Mutating a helical minibinder against a Pontibacillus IDEAL domain-containing protein

A lone tryptophan marked one end of the binding site on the target, an IDEAL domain-containing protein from Pontibacillus. From that strand residue, the site ran past an acidic loop and the target's N-terminus to helices where leucine, isoleucine and tyrosine lay among many glutamates.

Target sequence: MYPSYLVTTAFKHEVDCFCTEIRHTNTIIFRKGDRITLTEECQFVEEIGWYTKILLNEMYTAYVVLEEIESLNKMGYLRSFIDIELEINYYEYKVNEALDNKDAHTFHCYVERLERLKEQCYPKAFSSERTD

Starting binder: MKIRKNFKFLLEKVIEILKKFLSFVKKAAKKNKNGSKKQTEKFIEIMYRITIRVIIEAAENYLKKAKKLQ

A model of the two together, with the target as the first chain:
């Protein structure tokens, strides 16, 4: 599922459904911690431009204007998972370095950073069943 | 030494990521050839801008972390 973004700041945005005959536009809330994956399915709409089909939290699909993804990332509402993966790899490197040097303080510091980052990106807690 | 290891690791990851993005762009361009050549060129332009921004953002953030700990 690539490329993907983490929503770092909540925002509202229009999404579209390209049903059989009529484009349906809705506004949804993207919440902090949501995951957006771009898919290869795109559609050109005259007067607007290119839409891309996104996968939201690996469950819901909708179309978003492709250039809006670029804008949201530039404005700081989206953080690419590439950036996140590099940060995780950096923290893992620092943890391993601290182990090699027997540096307990640095080890715990980066383990805490690593855990905090993973909690933001990979929510582990959810109800085992749907509620409400 | 430490800087060199971090830089090499970053470079390897950037190359891996760039390959994945270019593969994605190629597949998307093939799949979405509807419309004029100009529409297809615009699609590719947008996807490359997105790719470049993502790589630059990630590389800058990574290098700042490595530099800060020097």
């Amino acid at each position: 599922m690539y490329p993907s973004y983490l929503v770092t700041t909540a925002f509202k945005h229009e999404v579209d459904c390209f049903c059989t005959e009529i484009r349906h536009t809705n506004t949804i809330i993207f919440r902090k911690g949501d995951r957006i994956t771009l898919t290869e399915e795109c559609q050109f709409v005259e007067e607007i431009g290119w839409y891309t089909k996104i996968l939201l939290n690996e469950m819901y699909t909708a179309y978003v204007v492709l250039e809006e993804i670029e804008s949201l990332n530039k404005m700081g509402y989206l953080r690419s998972f590439i950036d996140i993966e590099l940060e995780i790899n950096y923290y893992e490197y620092k943890v391993n370095e601290a182990l090699d040097n027997k540096d307990a303080h640095t080890f715990h510091c980066y383990v805490e950073r690593l855990e905090r980052l993973k909690e933001q990106c990979y929510p582990k807690a959810f109800s085992s069943e749907r509620t409400d | 030494m430490k800087i060199r290891k971090n830089f090499k690791f970053l470079l390897e990851k950037v190359i891996e990521i760039l390959k994945k993005f270019l593969s994605f762009v190629k597949k998307a361009a093939k799949k979405n050839k509807n419309g004029s050549k100009k529409q297809t060129e615009k699609f590719i332009e947008i996807m490359y801008r997105i790719t470049i921004r993502v790589i630059i953002e990630a590389a800058e953030n990574y290098l700042k972390k490595a530099k800060k700990l020097q």

The binder had 70 residues and laid two helices across this site. The structures and all effects on binding are a prediction model's estimates, presumably sensible but never measured. Each mutant was made from, and compared with, the best design up to that point, called the parent.

Ile17 to Leu with Ile46 to His, applied to the starting design, yielded a binder predicted to be looser. Leu17, in the first helix, still touched target Ile82, and His46, in the second, still lay against target Leu66 and Glu67. A polar imidazole may have been a poorer cover for that leucine than isoleucine was, but neither mutation was tested alone. Both were dropped.

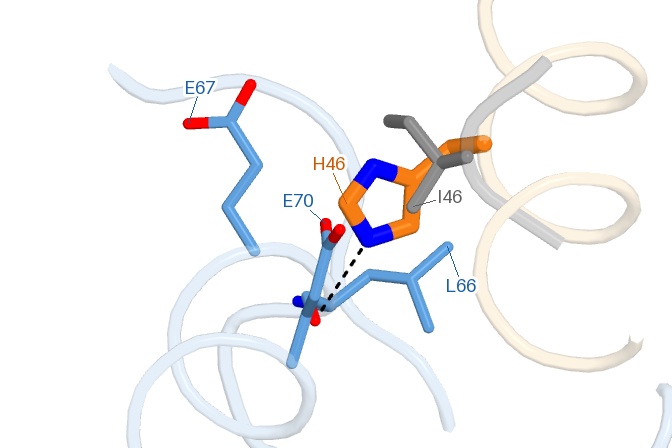
Ile46 to His beside target Leu66, Glu67 and Glu70, with the old side chain gray, the new one orange and the target's residues blue. The close-ups each come from a single predicted structure, whose polar contacts are dashed; some don't hold up in repeat predictions, and the text doesn't count them.

The Phe43 to Tyr plus Met47 to Tyr mutant was predicted to be far less able to bind. In the parent, these second-helix residues shared target Leu66, with Phe43 also covering target Cys42 and Trp50. Tyr43 added a hydrogen bond to target Thr52, and Tyr47 reached target Pro3 and Leu38, the very residues that binder Phe24 lost. The larger, more polar side chains probably crowded a hydrophobic patch that was already filled, and the parent stayed.

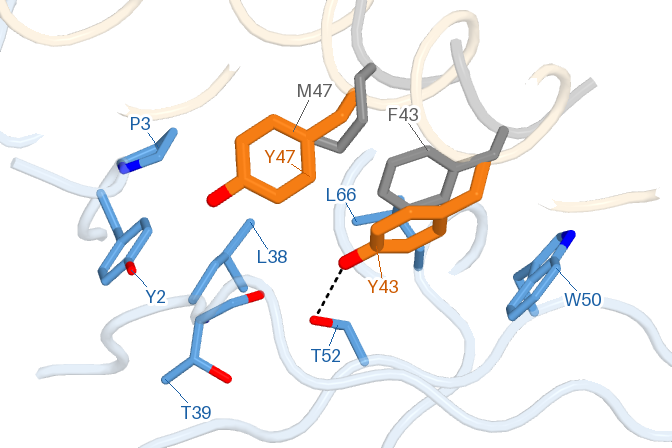
Phe43 to Tyr and Met47 to Tyr among target Pro3, Leu38, Trp50, Thr52 and Leu66.

For Lys65 to Phe with Ala66 to Ile, predicted affinity went down. Near the binder's C-terminus, Phe65 lay against target Glu87 and Tyr90 as the lysine had, but its backbone hydrogen bond to Tyr90 was gone. Ala66 had grazed the same tyrosine, whereas Ile66 found no lasting partner. Removing a positive charge beside a glutamate may have hurt. The pair was discarded.

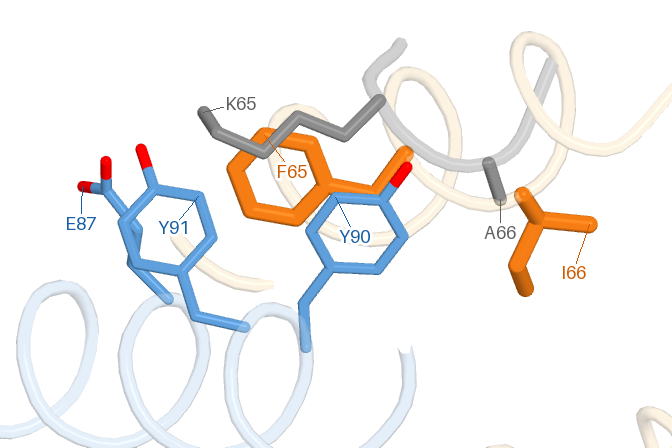
Lys65 to Phe and Ala66 to Ile near target Glu87, Tyr90 and Tyr91.

Following Ile17 to Tyr and Phe24 to Leu, modelled binding was enhanced. Ile17 had touched only target Ile82, while the longer Tyr17 spanned both Ile82 and Pro3. Leu24 kept the phenylalanine's contacts with target Pro3, Leu38, Thr39 and Glu40 and added Tyr2. Nearby, binder Lys20 reached target Met1, binder Lys27 hydrogen-bonded to target Tyr2, and binder Lys31 formed a salt bridge with target Glu40. The first helix seemed to fit the target's N-terminus more closely, though the credit could not be split between the mutations. This mutant became the parent.

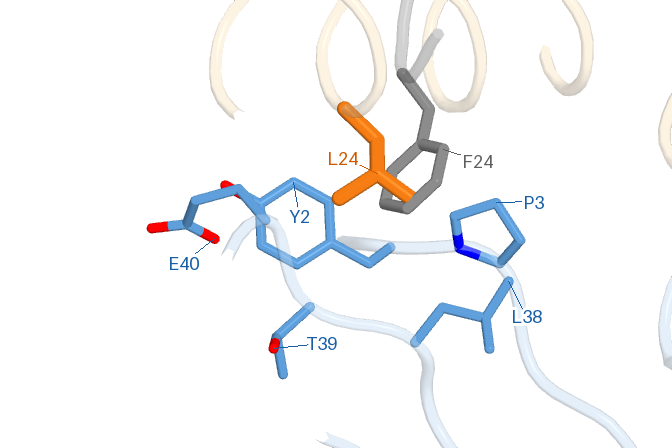
Phe24 to Leu among target Tyr2, Pro3, Leu38, Thr39 and Glu40.

Relative to that parent, Val54 to Asp with Lys65 to Leu made the computed interaction neither stronger nor weaker. Val54, midway along the second helix, had rested on target Tyr5 and Ser80. Asp54 kept both and hydrogen-bonded to target Tyr5 and Asn73, while Leu65 stayed on target Tyr90, gained a backbone hydrogen bond to it and reached target Glu87. The new bonds may only have repaid the cost of stripping water from a carboxylate. Neither mutation was kept.

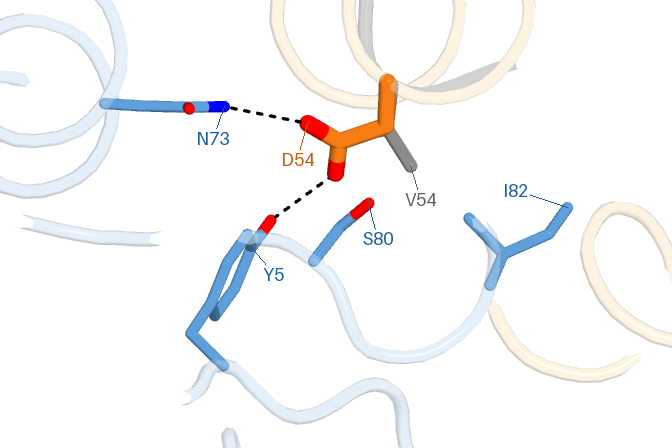
Val54 to Asp beside target Tyr5, Asn73, Ser80 and Ile82.

Leu10 to Phe with Arg49 to His gave a binder expected to hold the target more loosely. Position 10 sat on target Leu86 either way. Arg49 had formed salt bridges with target Glu67 and Glu70, whereas the shorter, mostly neutral histidine reached only Glu70, with a hydrogen bond. Lost charge pairing was the likeliest cause, although Phe10 could have contributed, and the parent was retained.

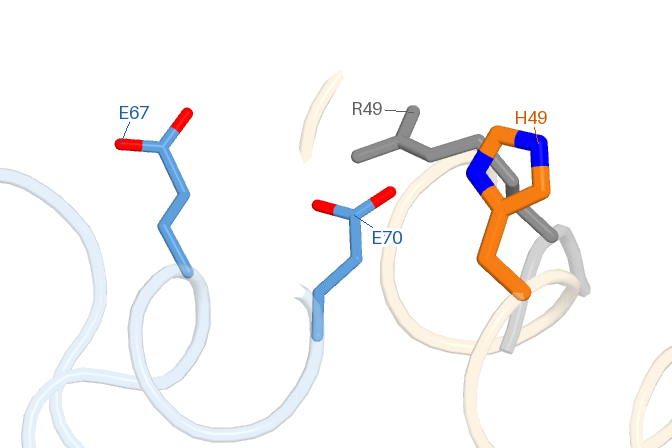
Arg49 to His facing target Glu67 and Glu70.

Lys27 to Trp was predicted to leave the binder much less able to bind. The lysine had lain along target Glu40 and hydrogen-bonded to target Tyr2. The tryptophan gave up both for target Cys42, and binder Leu24 came away from target Tyr2 and Pro3. A slim, positive side chain apparently suited this spot by the acidic loop far better than a bulky ring, so Lys27 stayed.

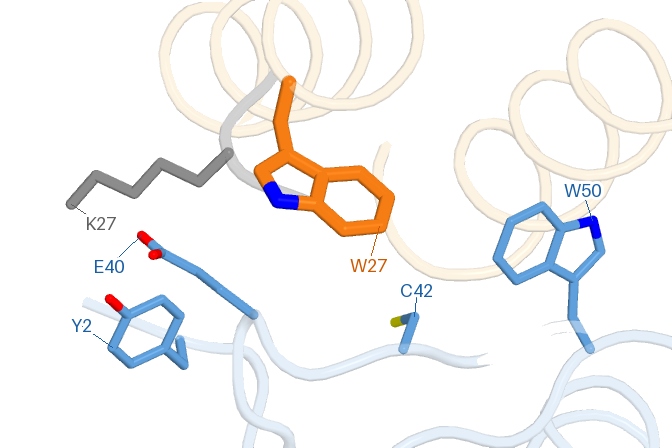
Lys27 to Trp with target Tyr2, Glu40, Cys42 and Trp50.

With Ala66 to Ile alone, predicted affinity went up. The alanine had no consistent target contact in this parent, and the isoleucine only brushed target Tyr90, so the contacts did not explain the gain. The mutation had earlier been part of a losing pair, albeit on another parent, which showed how little a double mutant can say about either half. Ile66 was carried forward with Tyr17 and Leu24.

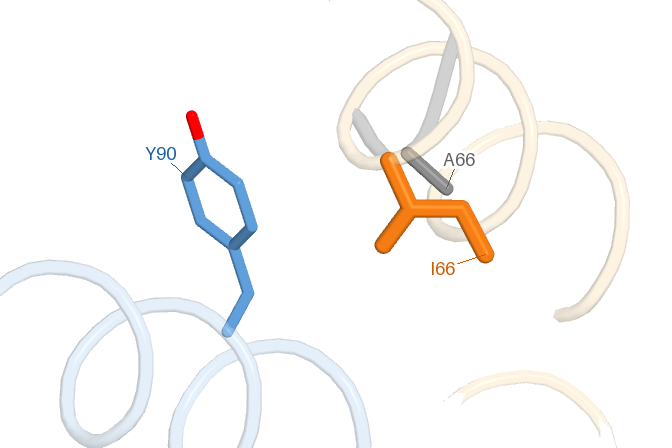
Ala66 to Ile near target Tyr90.

Following Lys13 to Trp and Thr40 to Ile, the modelled complex showed impaired binding. Lys13 had lain across target Glu85 and Leu86 and formed a salt bridge with the glutamate. Trp13 covered both and added target Ile82 but could not pair with the charge, while Ile40 settled on target Trp50, which the threonine had only skimmed. The extra hydrophobic contact may not have offset the lost charge and added bulk. Both were dropped.

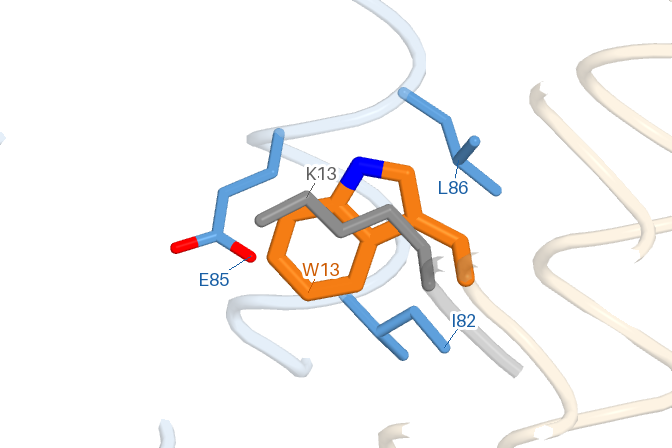
Lys13 to Trp beside target Ile82, Glu85 and Leu86.

Ala28 to Val with Val54 to Asp produced a binder predicted to be equivalent to the parent. Ala28 had touched only target Glu40, and the valine extended to target Cys42 and Trp50. Asp54 stayed on target Ser80 but traded target Tyr5 for a hydrogen bond to Asn73. Better packing at one position may have cancelled a penalty at the other, and the parent was unchanged.

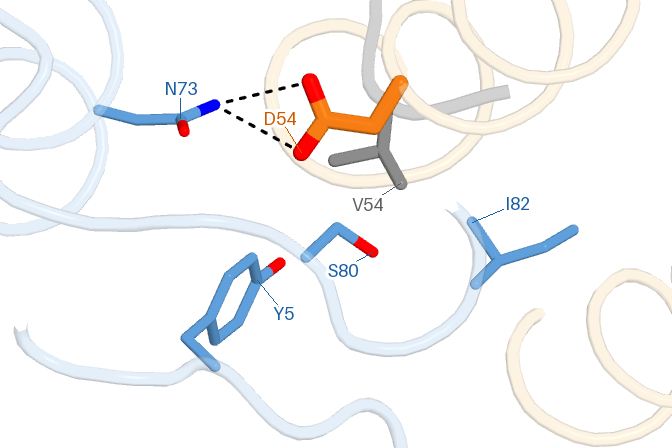
Val54 to Asp with target Tyr5, Asn73, Ser80 and Ile82 around it.

The Val54 to Asp plus Ile55 to Val mutant was expected to bind less well. Asp54 again lost target Tyr5 and bonded to target Asn73. Val55 touched target Ile82, where Ile55 had made no regular contact. These additions did not rescue the mutant, perhaps because an acid was costly so near an acidic surface, and it was set aside.

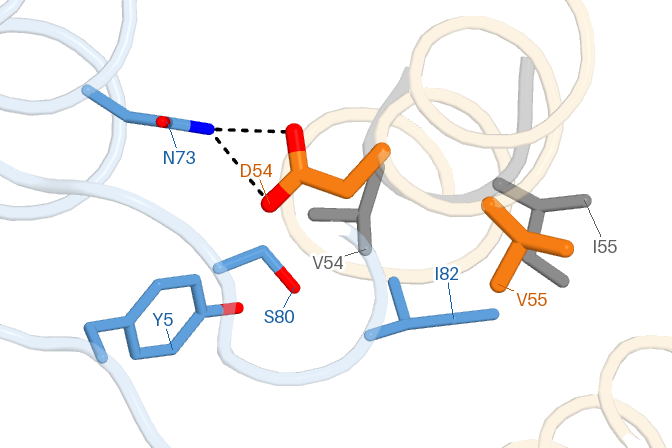
Val54 to Asp and Ile55 to Val near target Tyr5, Asn73, Ser80 and Ile82.

For Lys20 to Asp with Val54 to Asp, computed affinity fell. Lys20 had stretched across target Met1 and Pro3, but the short aspartate reached only Met1. Asp54 made the same trade as before, and binder Arg49 lost its salt bridge to target Glu67. Both mutations made the binder more negative, which plausibly suited this target poorly. Neither was retained.

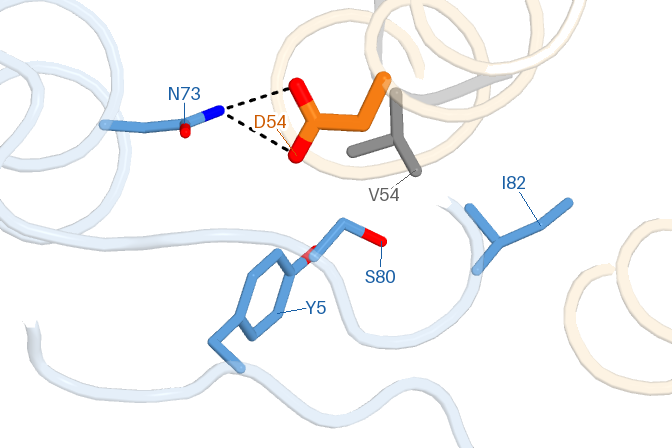
Val54 to Asp facing target Tyr5, Asn73, Ser80 and Ile82.

After Val54 to Asp by itself, predicted binding was reduced. The aspartate once more kept target Ser80, bonded to target Asn73 and left target Tyr5, and binder Asn61 lost its hydrogen bond to target Asp83. Here the loss belonged to this one mutation, probably because its hydrogen bond could not pay for partly burying a charge. That suggested Leu65 and Val28 had been compensating in the neutral pairs, though neither was tested alone. Val54 stayed.

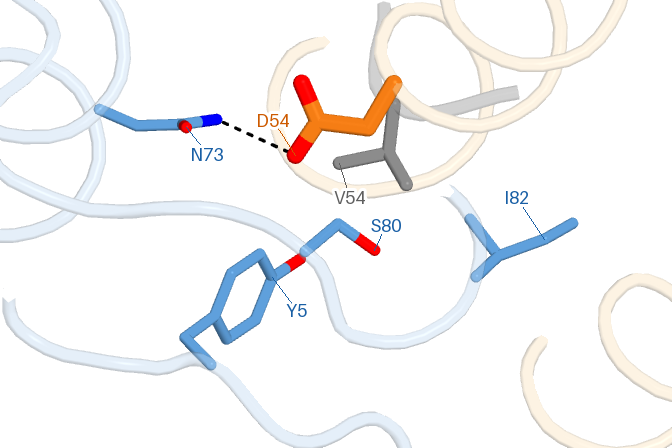
Val54 to Asp among target Tyr5, Asn73, Ser80 and Ile82.

Compared with the parent, Met1 to Asn made the modelled interaction no stronger and no weaker. Neither side chain, in the loop at the binder's N-terminus, held any lasting contact with the target, so there was presumably little to gain or lose. The methionine was kept.

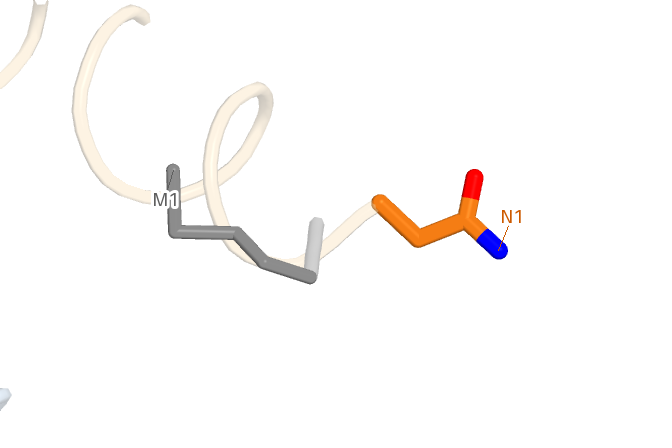
Met1 to Asn, with the old binder laid onto the new pose and no target residue close enough to draw.

Following Lys13 to Ser, the complex showed essentially unchanged binding in the prediction. The serine gave up target Glu85 and Leu86, salt bridge included, and touched target Ile82 instead. Binder Glu16 also no longer sat close to target Glu85, which may have relieved some repulsion. The salt bridge thus looked dispensable, and the earlier loss with Trp13 more likely came from its bulk or from Ile40. The parent remained.

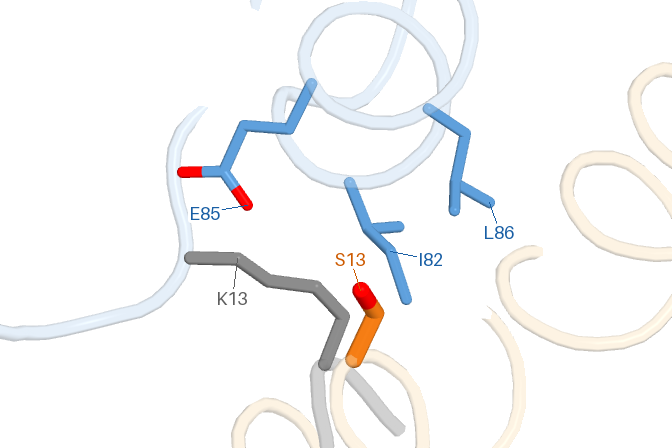
Lys13 to Ser beside target Ile82, Glu85 and Leu86.

Leu24 to Ile with Ala58 to Glu yielded a binder predicted to be far looser. Ile24, which branches closer to the backbone, kept target Tyr2, Pro3 and Glu40 but no longer reached Leu38 or Thr39. Ala58 had fitted against target Ile82 and Asp83, whereas Glu58 lost the isoleucine and put its charge beside the aspartate. Poorer packing and repulsion could each have contributed, and both mutations were rejected.

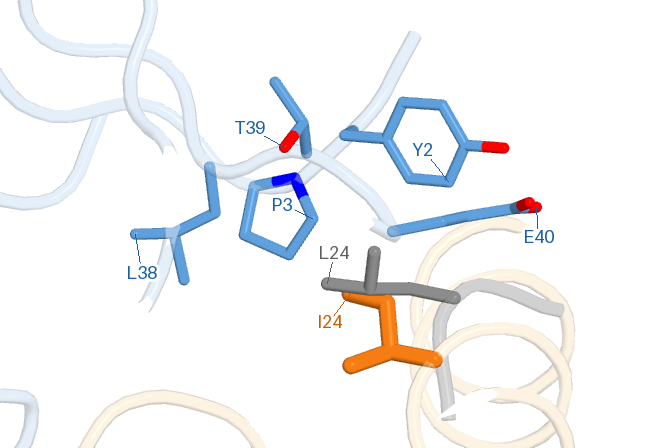
Leu24 to Ile among target Tyr2, Pro3, Leu38, Thr39 and Glu40.

Tyr62 to Gln was expected to leave the binder less able to bind. The tyrosine, late in the second helix, had covered target Leu86, Asn89 and Tyr90 and hydrogen-bonded to Asn89. Glutamine kept only Leu86, adding a hydrogen bond to its backbone. That bond apparently could not replace a broad ring lying along the target helix, so Tyr62 stayed.

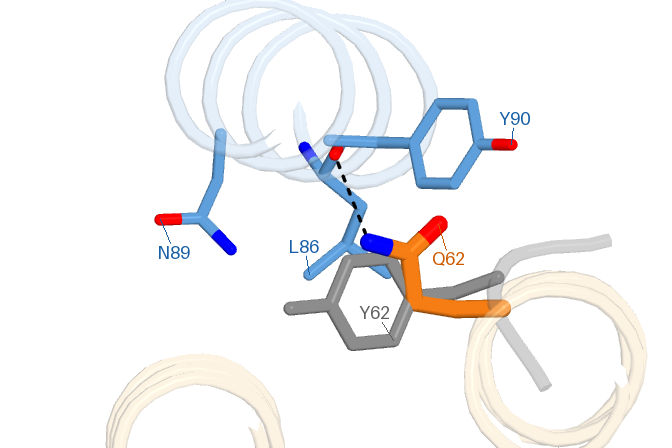
Tyr62 to Gln against target Leu86, Asn89 and Tyr90.

With Phe9 to Met and Val54 to Pro, predicted affinity dropped sharply. Phe9 had rested on target Leu86 and Asn89, but methionine only grazed Asn89. Pro54 left target Tyr5 and scarcely met target Asn73 and Ser80. Proline lacks the backbone amide hydrogen that a helix relies on and may have distorted the second helix, though the missing ring could also have mattered. The mutant was discarded.

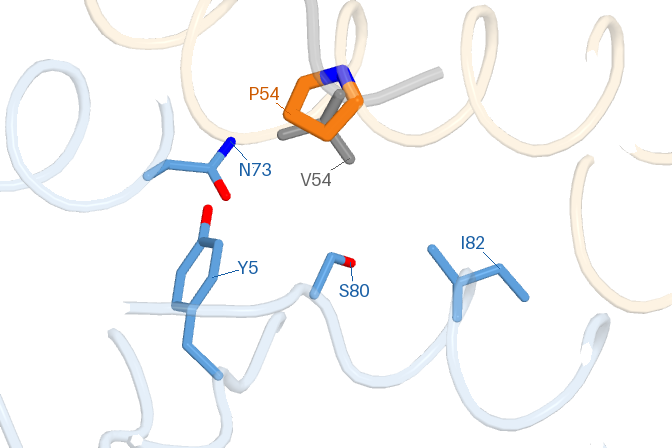
Val54 to Pro near target Tyr5, Asn73, Ser80 and Ile82.

Following Lys19 to Ser and Ser23 to Asp, computed binding was about the same. Position 19 of the first helix had no regular target partner with either residue, and position 23 only skimmed target Tyr2 before and after. Added negative charge seemed tolerable at the margin of the interface. Neither mutation was adopted.

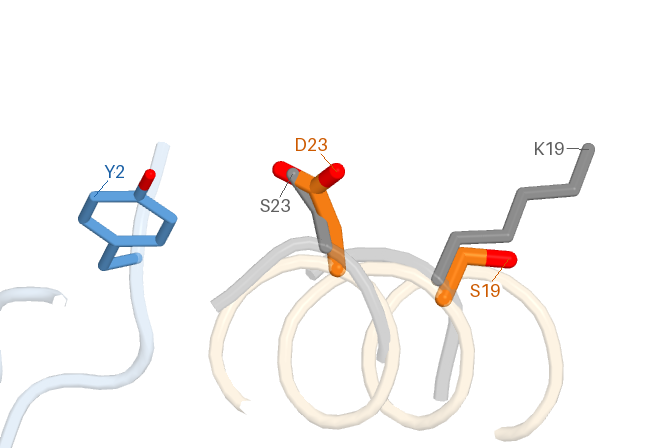
Ser23 to Asp and Lys19 to Ser with target Tyr2.

The best design overall carried Ile17 to Tyr, Phe24 to Leu and Ala66 to Ile, and it was predicted to bind far better than the start, with a confidently modelled interface.

Final binder: MKIRKNFKFLLEKVIEYLKKFLSLVKKAAKKNKNGSKKQTEKFIEIMYRITIRVIIEAAENYLKKIKKLQ

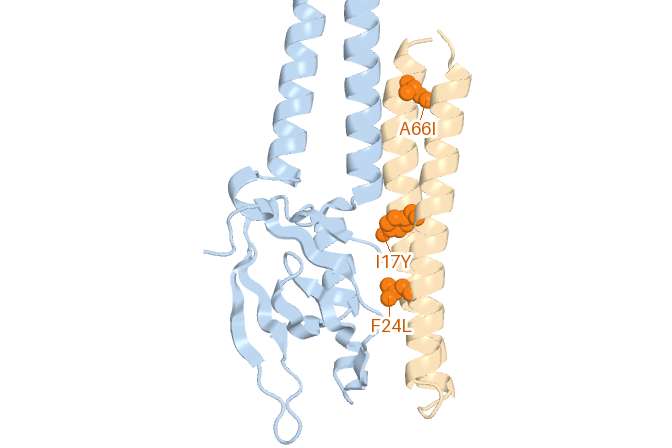
The whole final complex, with the target pale blue, the binder pale orange and the side chains that differ from the start as orange spheres.

On the binder's first helix, the predictions favored a close fit to the target's N-terminus and acidic loop. That meant Tyr17 spanning target Pro3 and Ile82, paired with Leu24 reaching target Leu38 and Thr39, and a slender Lys27 between target Tyr2 and Glu40. On the second helix, they favored hydrophobic Phe43, Ile46 and Met47 on the patch around target Trp50 and Leu66, and a long, positive Arg49 facing target Glu67 and Glu70. Further along, they preferred small nonpolar residues at 54 and 58, an aromatic Tyr62 on target Leu86 and Tyr90, and, for unclear reasons, isoleucine at 66. The preferences at binder positions 27, 54, 62 and 66 rested on single mutations, and the others were inferred from pairs.

The predictions went against mutants that added bulky rings where the fit was already close, put acids at binder positions 20, 54 or 58, or placed proline within a helix. Extra contacts and hydrogen bonds were an unreliable guide, since several mutants gained them and still lost predicted affinity.